The target was a bacterial cytoplasmic protein. Its binding site combined a stretch of β-sheet with a neighbouring helical surface, presenting aromatic and aliphatic side chains, several charged groups and exposed backbone.

Target sequence: MKASLIYHEKFMYADGAVREMVLWQLPKKTYDRPDGLKYRLYYGLADGTCIVRYDNESGKGDHKHIKDQEEFYLFKDVETLVADFLEDIEKVRNPI

The starting binder was an antibody Fv: VH: QVQLQQSGTELKKPGASVKISCKATGYTYKRYIIEWIKQRPGHGLEWIGEIEPQQGGTNYNENFKGKATFTANTSSNTVYMQLSSLTSEDSAVYYCARSEILSYRFYWGQGTLVTVSA VL: DIVMTQSQKFMSTSVGDRVSVTCKASQNVHKFLAWYQEKPGQSPKTLIYSATKRQSGVPDRFTGSASGTDFTLTITNVQSEDLAEYFCQQLFSTHKTFGGGTKLEIK

Modelled complex:
């Protein structure tokens, strides 16, 4: 059995920033991916600078990167993952 | 249950512009995408583009760049499509549809007839 | 752009029959395929999403299936209210293209 693509999107913002989400269902669950999900959620500026990234690269577990800060991410489910990612984009685009 | 309500029929002259509204009514928790679709008799369905209202991200069919422009008013749960420099080729029914993030399930509005004639 | 081809523009069938509407993608669209029904005087309605998943409220006599880039909407036990035009749409690429449509007539 092979990994299957669950979701893919790419959106363009008026200032040239880009949002992309890619999620896969893996054929096997593993310790670092107990739901069998692999994902990469990306938000970057027009020049290609990555500002927000969520992924669960093998061996590193669930984590996120905002600007130069990397931290553990507590994964719950896909809907929460996407909501958290989109909220982080909102925060960086409209800082207090 | 979310329902989409589009603005009413428009009769326009060549060279004018028109702005069609698409208002989400009912109750929704989830972020969504609004898709815009054109239907001319004999030409089937044609995807115009989409907007994610909360953050304003868009994608346009290349053939509609410069023709169609999407905007949103999130406080009223309404998105808009403006069509500029109208010609008879723009006479059509225009649909908005709500597309769920992740599933891409479409929930269609009722359509807006635009007629362009001298 | 990904071209979606519905090779049959018109189909005719009878109540109780089984009919299949086909749609071919010009390249791999994975599961990102939907089927819509447009009855006369009504807006389109989602029948199938994710190639095979039935929308809520759609009878189980409507079934979506896929083989590579070939997609099929199958209607069993056709009813008179199934008189409609049926469209496929791919949702894999940014430009989300529709098939040309298939008009189903019921004798």
């Amino acid at each position: 059995m092979k990994a299957s693509l669950i979701y893919h999107e790419k959106f363009m913002y008026a200032d040239g920033a880009v949002r992309e989400m890619v999620l896969w269902q893996l054929p096997k669950k593993t310790y670092d991916r107990p739901d069998g999900l692999k994902y990469r959620l990306y938000y970057g500026l027009a020049d290609g600078t990555c500002i927000v990234r969520y992924d669960n690269e093998s061996g590193k577990g669930d984590h996120k990167h905002i600007k130069d800060q990397e931290e553990f991410y507590l994964f719950k489910d896909v809907e929460t993952l996407v909501a958290d990612f989109l909220e982080d984009i909102e925060k960086v685009r409209n800082p207090i | 249950q979310v329902q989409l309500q589009q603005s009413g029929t428009e009769l326009k002259k060549p060279g004018a512009s028109v702005k069609i509204s698409c208002k989400a009514t009912g109750y929704t928790y989830k972020r969504y995408i609004i898709e815009w679709i054109k239907q001319r008799p004999g030409h089937g369905l044609e995807w115009i583009g989409e907007i994610e209202p909360q953050q304003g991200g868009t994608n346009y069919n290349e053939n509609f760049k410069g023709k169609a422009t999407f905007t949103a008013n999130t406080s009223s749960n309404t998105v808009y499509m403006q069509l500029s420099s109208l010609t008879s080729e723009d006479s059509a029914v225009y649909y908005c549809a709500r597309s769920e993030i992740l599933s891409y399930r479409f929930y269609w509005g009722q359509g807006t007839l635009v007629t362009v004639s001298a | 752009d990904i071209v979606m081809t519905q090779s049959q523009k018109f189909m005719s069938t009878s109540v109780g029959d089984r009919v299949s509407v086909t749609c071919k993608a010009s390249q791999n669209v994975h599961k990102f395929l939907a089927w819509y029904q447009e009855k006369p005087g009504q807006s389109p309605k989602t029948l199938i999403y994710s190639a095979t998943k039935r929308q809520s409220g759609v009878p189980d006599r409507f079934t979506g299936s896929a083989s590579g880039t070939d997609f099929t909407l199958t209607i069993t036990n056709v009813q008179s209210e199934d008189l409609a035009e049926y469209f496929c749409q791919q949702l894999f690429s940014t430009h989300k293209t529709f098939g040309g449509g298939t008009k189903l007539e019921i004798k």

All structures and all changes in binding came from computation, not from measurement. Numbering is sequential along each chain and follows no antibody scheme. Binder residues are marked heavy or light, and unmarked residues belong to the target.

In the starting model, which was the first lead, the light chain lay against Leu5, Ile6 and Tyr7. CDR-H3 reached from Tyr7 to the helical residues Val78 and Glu79, while CDR-H1 and CDR-H2 covered the area around Phe11, Tyr13, Arg19 and Leu86.

## Step 1: light F32Y/F92W

The first edits enlarged two aromatic residues: light Phe32, which rested on Leu5, Ile6 and Tyr7, and light Phe92, which touched Leu5. The modelled interface deteriorated sharply. The complex could not be modelled reliably, so there were no contacts to explain the loss or assign it to either edit.

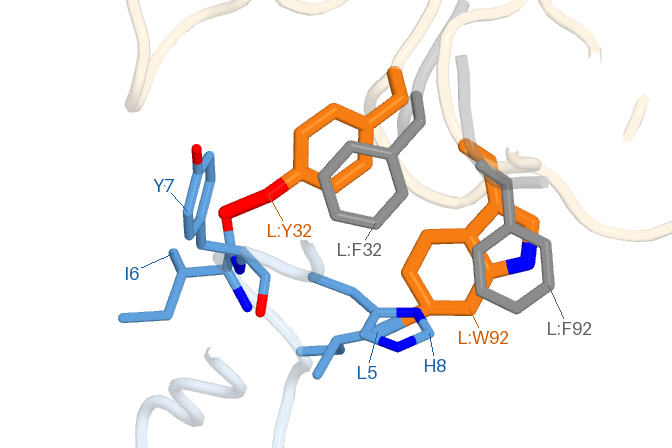
Light F32Y/F92W near Leu5, Ile6, Tyr7 and His8, with old side chains in gray, new ones in orange and target residues in blue. Here and below, any dashes link polar atoms that lie close in one sampled model; the text counts only contacts that most of the models share.

## Step 2: heavy I33L/Y104K

Heavy Ile33 had packed against Phe11, while heavy Tyr104 lay on Tyr7 and hydrogen-bonded to the His8 backbone. With both replaced, the modelled interface deteriorated. Both new residues kept their packing partners, and heavy Lys104 formed a salt bridge with Glu9. However, the binder shifted and heavy Gln55 lost its hydrogen bonds, which probably outweighed the added charge pairing.

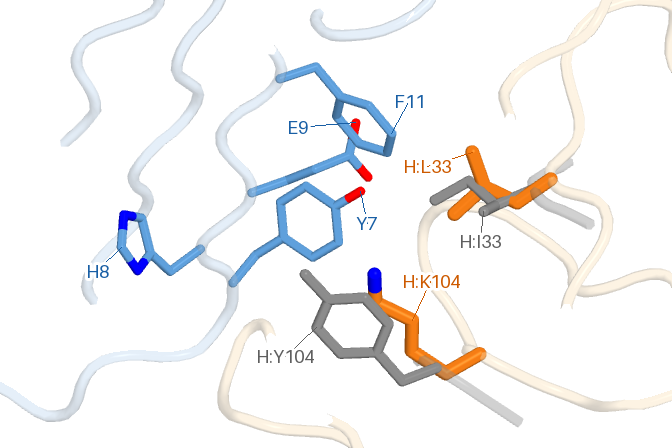
Heavy I33L/Y104K with Tyr7, His8, Glu9 and Phe11.

## Step 3: heavy E52I, light F32H

This step replaced heavy Glu52, which touched Phe11 and paired with Arg19, and light Phe32, which covered Leu5 through Tyr7. The modelled interface deteriorated. Heavy Ile52 still met Phe11 but could not form the salt bridge, and light His32 exchanged the packing for a hydrogen bond to the Ile6 backbone. Either loss could have been responsible.

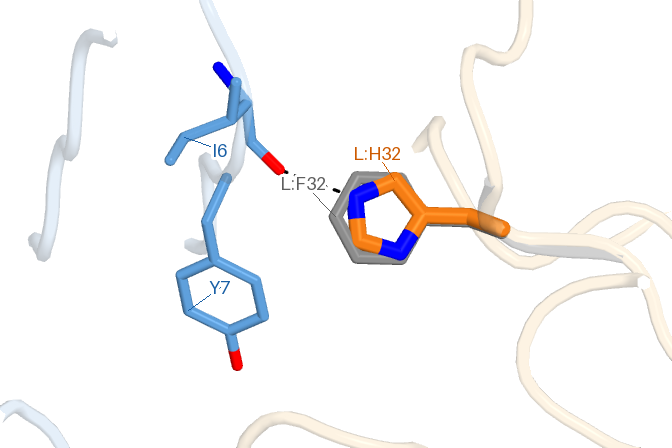
Light F32H beside Ile6 and Tyr7, with the old binder laid onto the new pose.

## Step 4: light F32Y

A single edit added a hydroxyl to light Phe32, the ring lying across Leu5, Ile6 and Tyr7. A large deterioration of the modelled interface followed. The tyrosine packed against Leu5 and Ile6 and hydrogen-bonded to the backbone of all three residues, so the contacts offered no clear explanation. Burying a polar group against this strand may have cost more than the bonds returned.

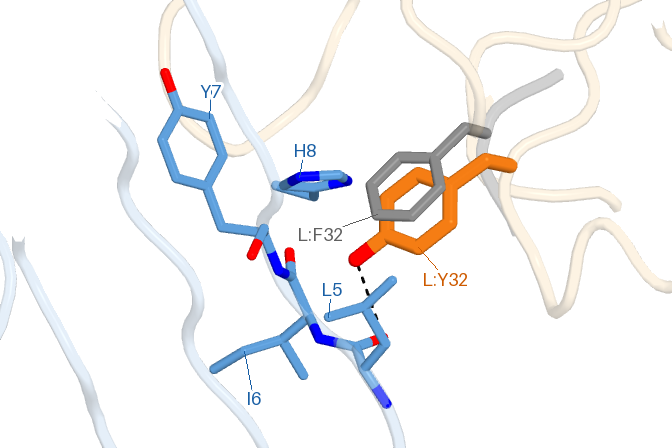
Light F32Y with Leu5, Ile6, Tyr7 and His8.

## Step 5: heavy Q54R/S99R

Arginines replaced heavy Gln54, which only grazed Glu90, and heavy Ser99, which had no stable target partner. The modelled interface improved, and this design became the current lead. Heavy Arg54 formed a salt bridge with Glu87, and heavy Arg99 another with Glu9. Pairing little-used positions with acidic residues probably explained the gain, although neither edit was tested alone.

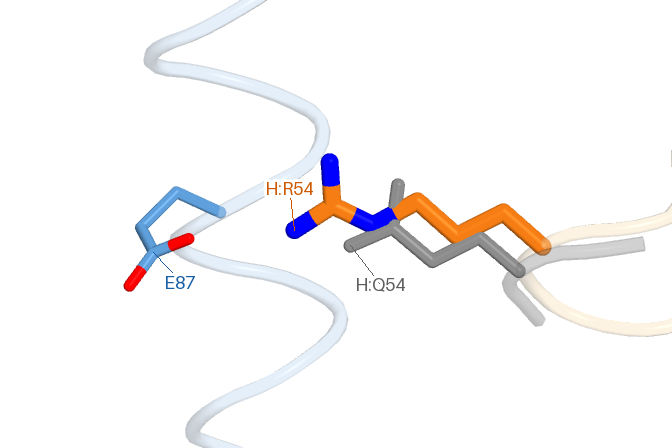
Heavy Q54R with Glu87.

## Step 6: heavy R99I/L102F

In the current lead, heavy Arg99 paired with Glu9, and heavy Leu102 sat among Tyr7, Val78, Glu79 and Val82. After their replacement, the modelled interface deteriorated. Heavy Ile99 made no lasting contact, heavy Phe102 kept all partners except Glu79, and heavy Arg54 parted from Glu87. Lost charge pairing was a plausible cause, though the bulkier ring may have contributed.

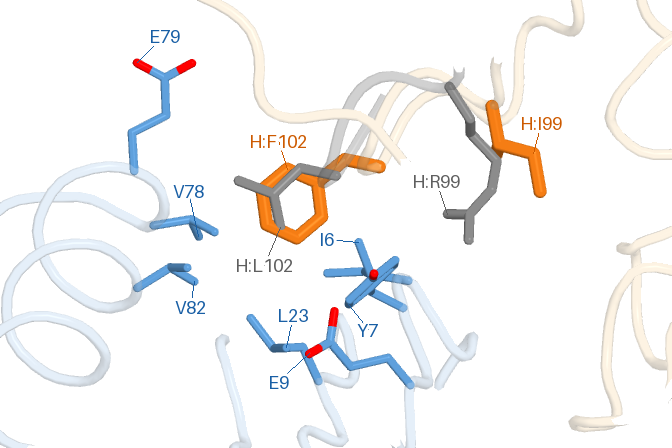
Heavy R99I/L102F among Tyr7, Glu9, Val78, Glu79 and Val82.

## Step 7: heavy I33F/L102Y

Aromatic rings replaced heavy Ile33, next to Phe11, and heavy Leu102, between Tyr7 and the helix. The modelled interface deteriorated markedly. Heavy Phe33 touched Glu9 and Phe11, but heavy Tyr102 gave up Val78 and Val82. Heavy Thr58 and heavy Asn59 also lost their bonds to the backbone of Met12 and Lys10, suggesting that the added bulk unseated CDR-H2 from the strand.

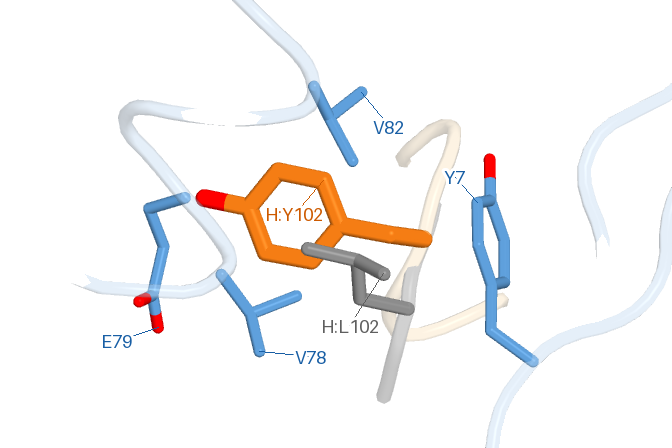
Heavy L102Y with Tyr7, Val78, Glu79 and Val82.

## Step 8: heavy R99D, light F32M

These edits reversed the charge of heavy Arg99, the partner of Glu9, and replaced the light Phe32 ring on Leu5 and Ile6 with a flexible chain. The result was a deterioration of the modelled interface. Light Met32 spread from Leu5 to His8, whereas heavy Asp99 found no stable partner. An acid probably suited the surroundings of Glu9 poorly, but its effect could not be separated from the methionine's.

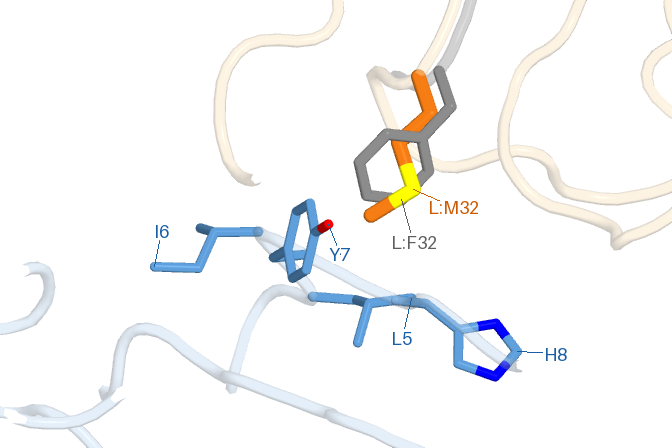
Light F32M along Leu5, Ile6, Tyr7 and His8.

## Step 9: heavy E52Y

Tyrosine replaced heavy Glu52, which had formed a salt bridge with Arg19. The modelled interface was essentially unchanged, and the current lead was kept. The ring packed against Phe11, Arg19 and Leu86, while heavy Gln55 lost its bond to Arg19 and heavy Arg54 its bridge to Glu87. New packing apparently balanced the lost polar contacts.

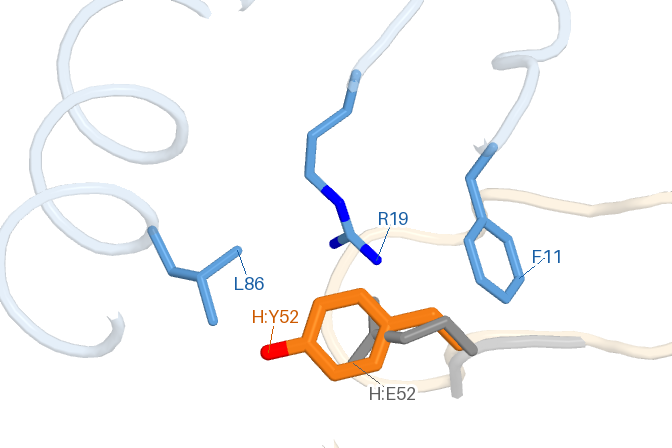
Heavy E52Y with Phe11, Arg19 and Leu86.

## Step 10: heavy Q55W, light H30Y

Heavy Gln55 had hydrogen-bonded to Tyr13, Arg19, Glu90 and the Leu86 backbone and packed against Tyr13 and Ile89, while light His30 touched Leu5. With larger rings at both positions, the modelled interface deteriorated. Heavy Trp55 lay against Tyr13, Leu86 and Glu90 without hydrogen bonds, and light Tyr30 reached Trp24 as well as Leu5. The extra packing probably failed to replace the glutamine amide, which can both donate and accept hydrogen bonds.

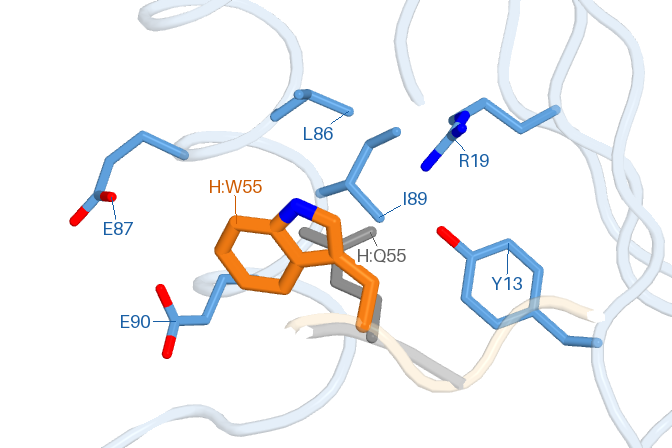
Heavy Q55W among Tyr13, Arg19, Leu86, Ile89 and Glu90.

## Step 11: heavy G57P

Proline replaced heavy Gly57, which made only glancing contact with Phe11 and Met12. The modelled interface improved, and the edit joined both arginines in the current lead. The proline packed against Phe11 and Tyr13. The salt bridges from step 5 disappeared, with heavy Arg99 now hydrogen-bonding to Tyr7. The gain probably came from covering the aromatic pair, and perhaps from stiffening the loop where heavy Thr58 bonded to the Met12 backbone.

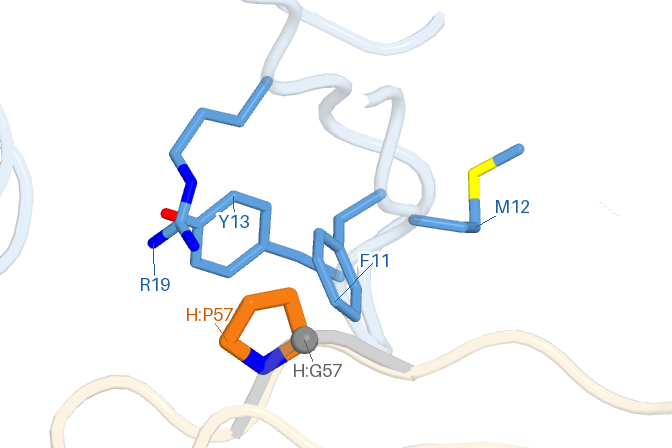
Heavy G57P with Phe11, Met12, Tyr13 and Arg19.

## Step 12: heavy I33R/E52Y

This step altered heavy Ile33, which rested on Phe11, and heavy Glu52, which packed and paired with Arg19. The modelled interface deteriorated severely. Heavy Arg33 left Phe11 for a salt bridge with Glu9, heavy Tyr52 contacted Glu9, Phe11 and Arg19, and heavy Gln55 lost its bonds to Tyr13 and Arg19. Since the tyrosine alone had been neutral in an earlier lead, the arginine or the combination was the likelier cause.

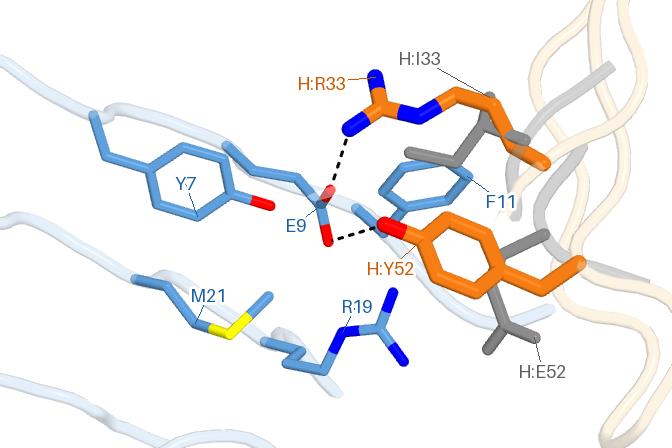
Heavy I33R/E52Y with Tyr7, Glu9, Phe11, Arg19 and Met21.

## Step 13: heavy I51F/N59K

Before these edits, heavy Ile51 had scarcely reached Phe11, while heavy Asn59 packed against it and bonded to the Lys10 backbone. The modelled interface deteriorated by a wide margin. Heavy Phe51 held no target contact, and heavy Lys59 traded the backbone bond for a salt bridge with Glu9, which now also lay near heavy Glu50. The lost bond and this repulsion may have contributed, as may poor accommodation of the new ring.

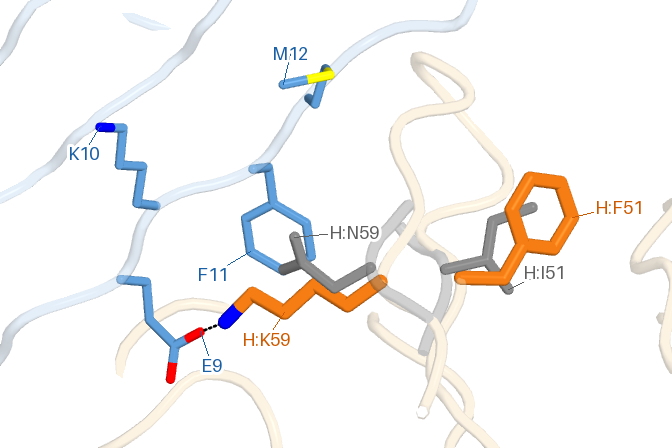
Heavy I51F/N59K beside Glu9, Lys10, Phe11 and Met12.

## Step 14: heavy R31K, light F32W

Heavy Arg31, lying on Ala83 and Leu86, became lysine, and light Phe32, on Leu5 and Ile6, became tryptophan. The modelled interface deteriorated. The lysine merely brushed Glu79, and the tryptophan covered Ile6 and Tyr7 but not Leu5. Both salt bridges from step 5 returned, but apparently did not offset the lost packing and the loss of CDR-H3 hydrogen bonds to Tyr7.

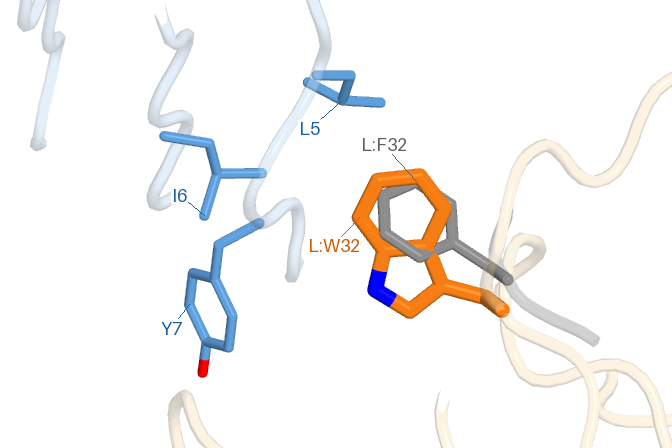
Light F32W with Leu5, Ile6 and Tyr7.

## Step 15: light F92H

Histidine replaced light Phe92, which had packed against Leu5. The modelled interface stayed about level, and the edit was not retained. The more polar ring hardly touched Leu5, suggesting that this contact contributed little.

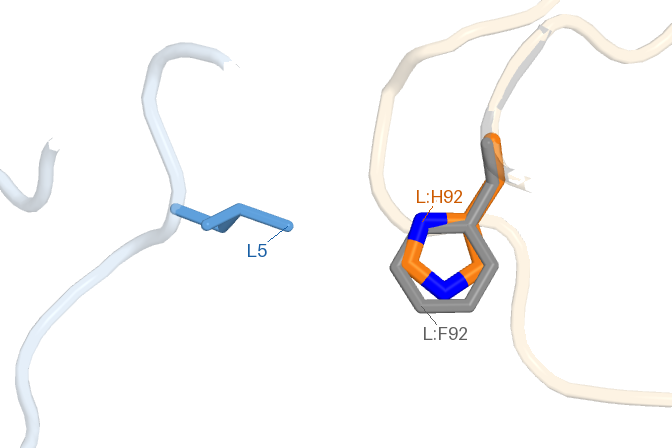
Light F92H beside Leu5.

## Step 16: heavy I33V/light F92L

Smaller hydrophobic residues replaced heavy Ile33, on Phe11, and light Phe92, on Leu5. Little changed overall in the modelled interface, so the current lead stood. Heavy Val33 still packed against Phe11, and the light Leu92 backbone bonded to His8, while CDR-H3 lost hydrogen bonds to Tyr7. Valine, β-branched like isoleucine, probably preserved the local fit.

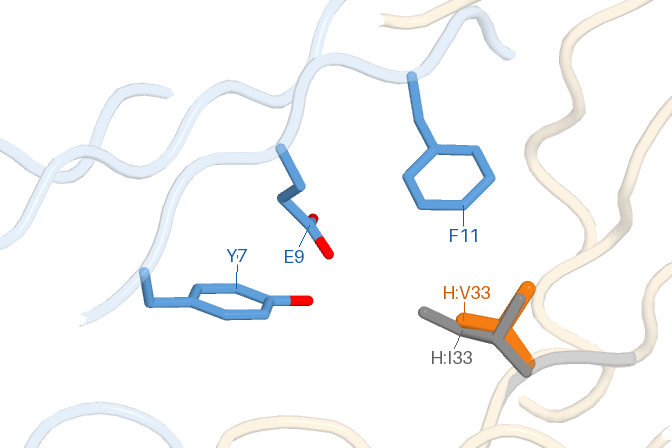
Heavy I33V with Tyr7, Glu9 and Phe11.

## The final design and the target's preferences

The best design was that of step 11, carrying heavy Q54R/G57P/S99R, and its modelled interface was greatly improved over the start.

Final sequence: VH: QVQLQQSGTELKKPGASVKISCKATGYTYKRYIIEWIKQRPGHGLEWIGEIEPRQGPTNYNENFKGKATFTANTSSNTVYMQLSSLTSEDSAVYYCARREILSYRFYWGQGTLVTVSA VL: DIVMTQSQKFMSTSVGDRVSVTCKASQNVHKFLAWYQEKPGQSPKTLIYSATKRQSGVPDRFTGSASGTDFTLTITNVQSEDLAEYFCQQLFSTHKTFGGGTKLEIK

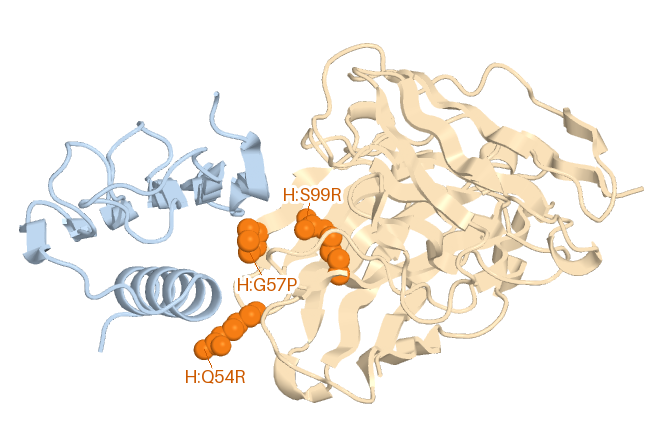
The final complex, with the target in pale blue, the binder in pale orange and side chains that differ from the start as orange spheres.

The predictions favored compact hydrophobic residues against the target's aromatic rings: proline at heavy 57 for Phe11 and Tyr13, isoleucine or valine at heavy 33 for Phe11, and leucine at heavy 102 between Tyr7, Val78 and Val82. Heavy Ile101 and heavy Tyr104 completed the packing around Tyr7, and heavy Arg31 covered Ala83 and Leu86. Phenylalanine was preferred at light 32, whereas light 92 tolerated histidine or leucine.

The favored polar contacts were the heavy Gln55 network with Tyr13, Arg19 and Leu86, and the bonds from heavy Thr58 and heavy Asn59 to the strand backbone. Arg19 accepted either glutamate or tyrosine at heavy 52. Arginines at heavy 54 and 99 were favored as a pair, although their salt bridges did not persist in the final model.

The clearest edit to avoid was tyrosine at light 32. Evidence from paired edits also argued against bulky residues at heavy 33, 55 and 102, and against removing heavy Arg99. New salt bridges did not rescue predicted binding when established hydrogen bonds and packing were lost.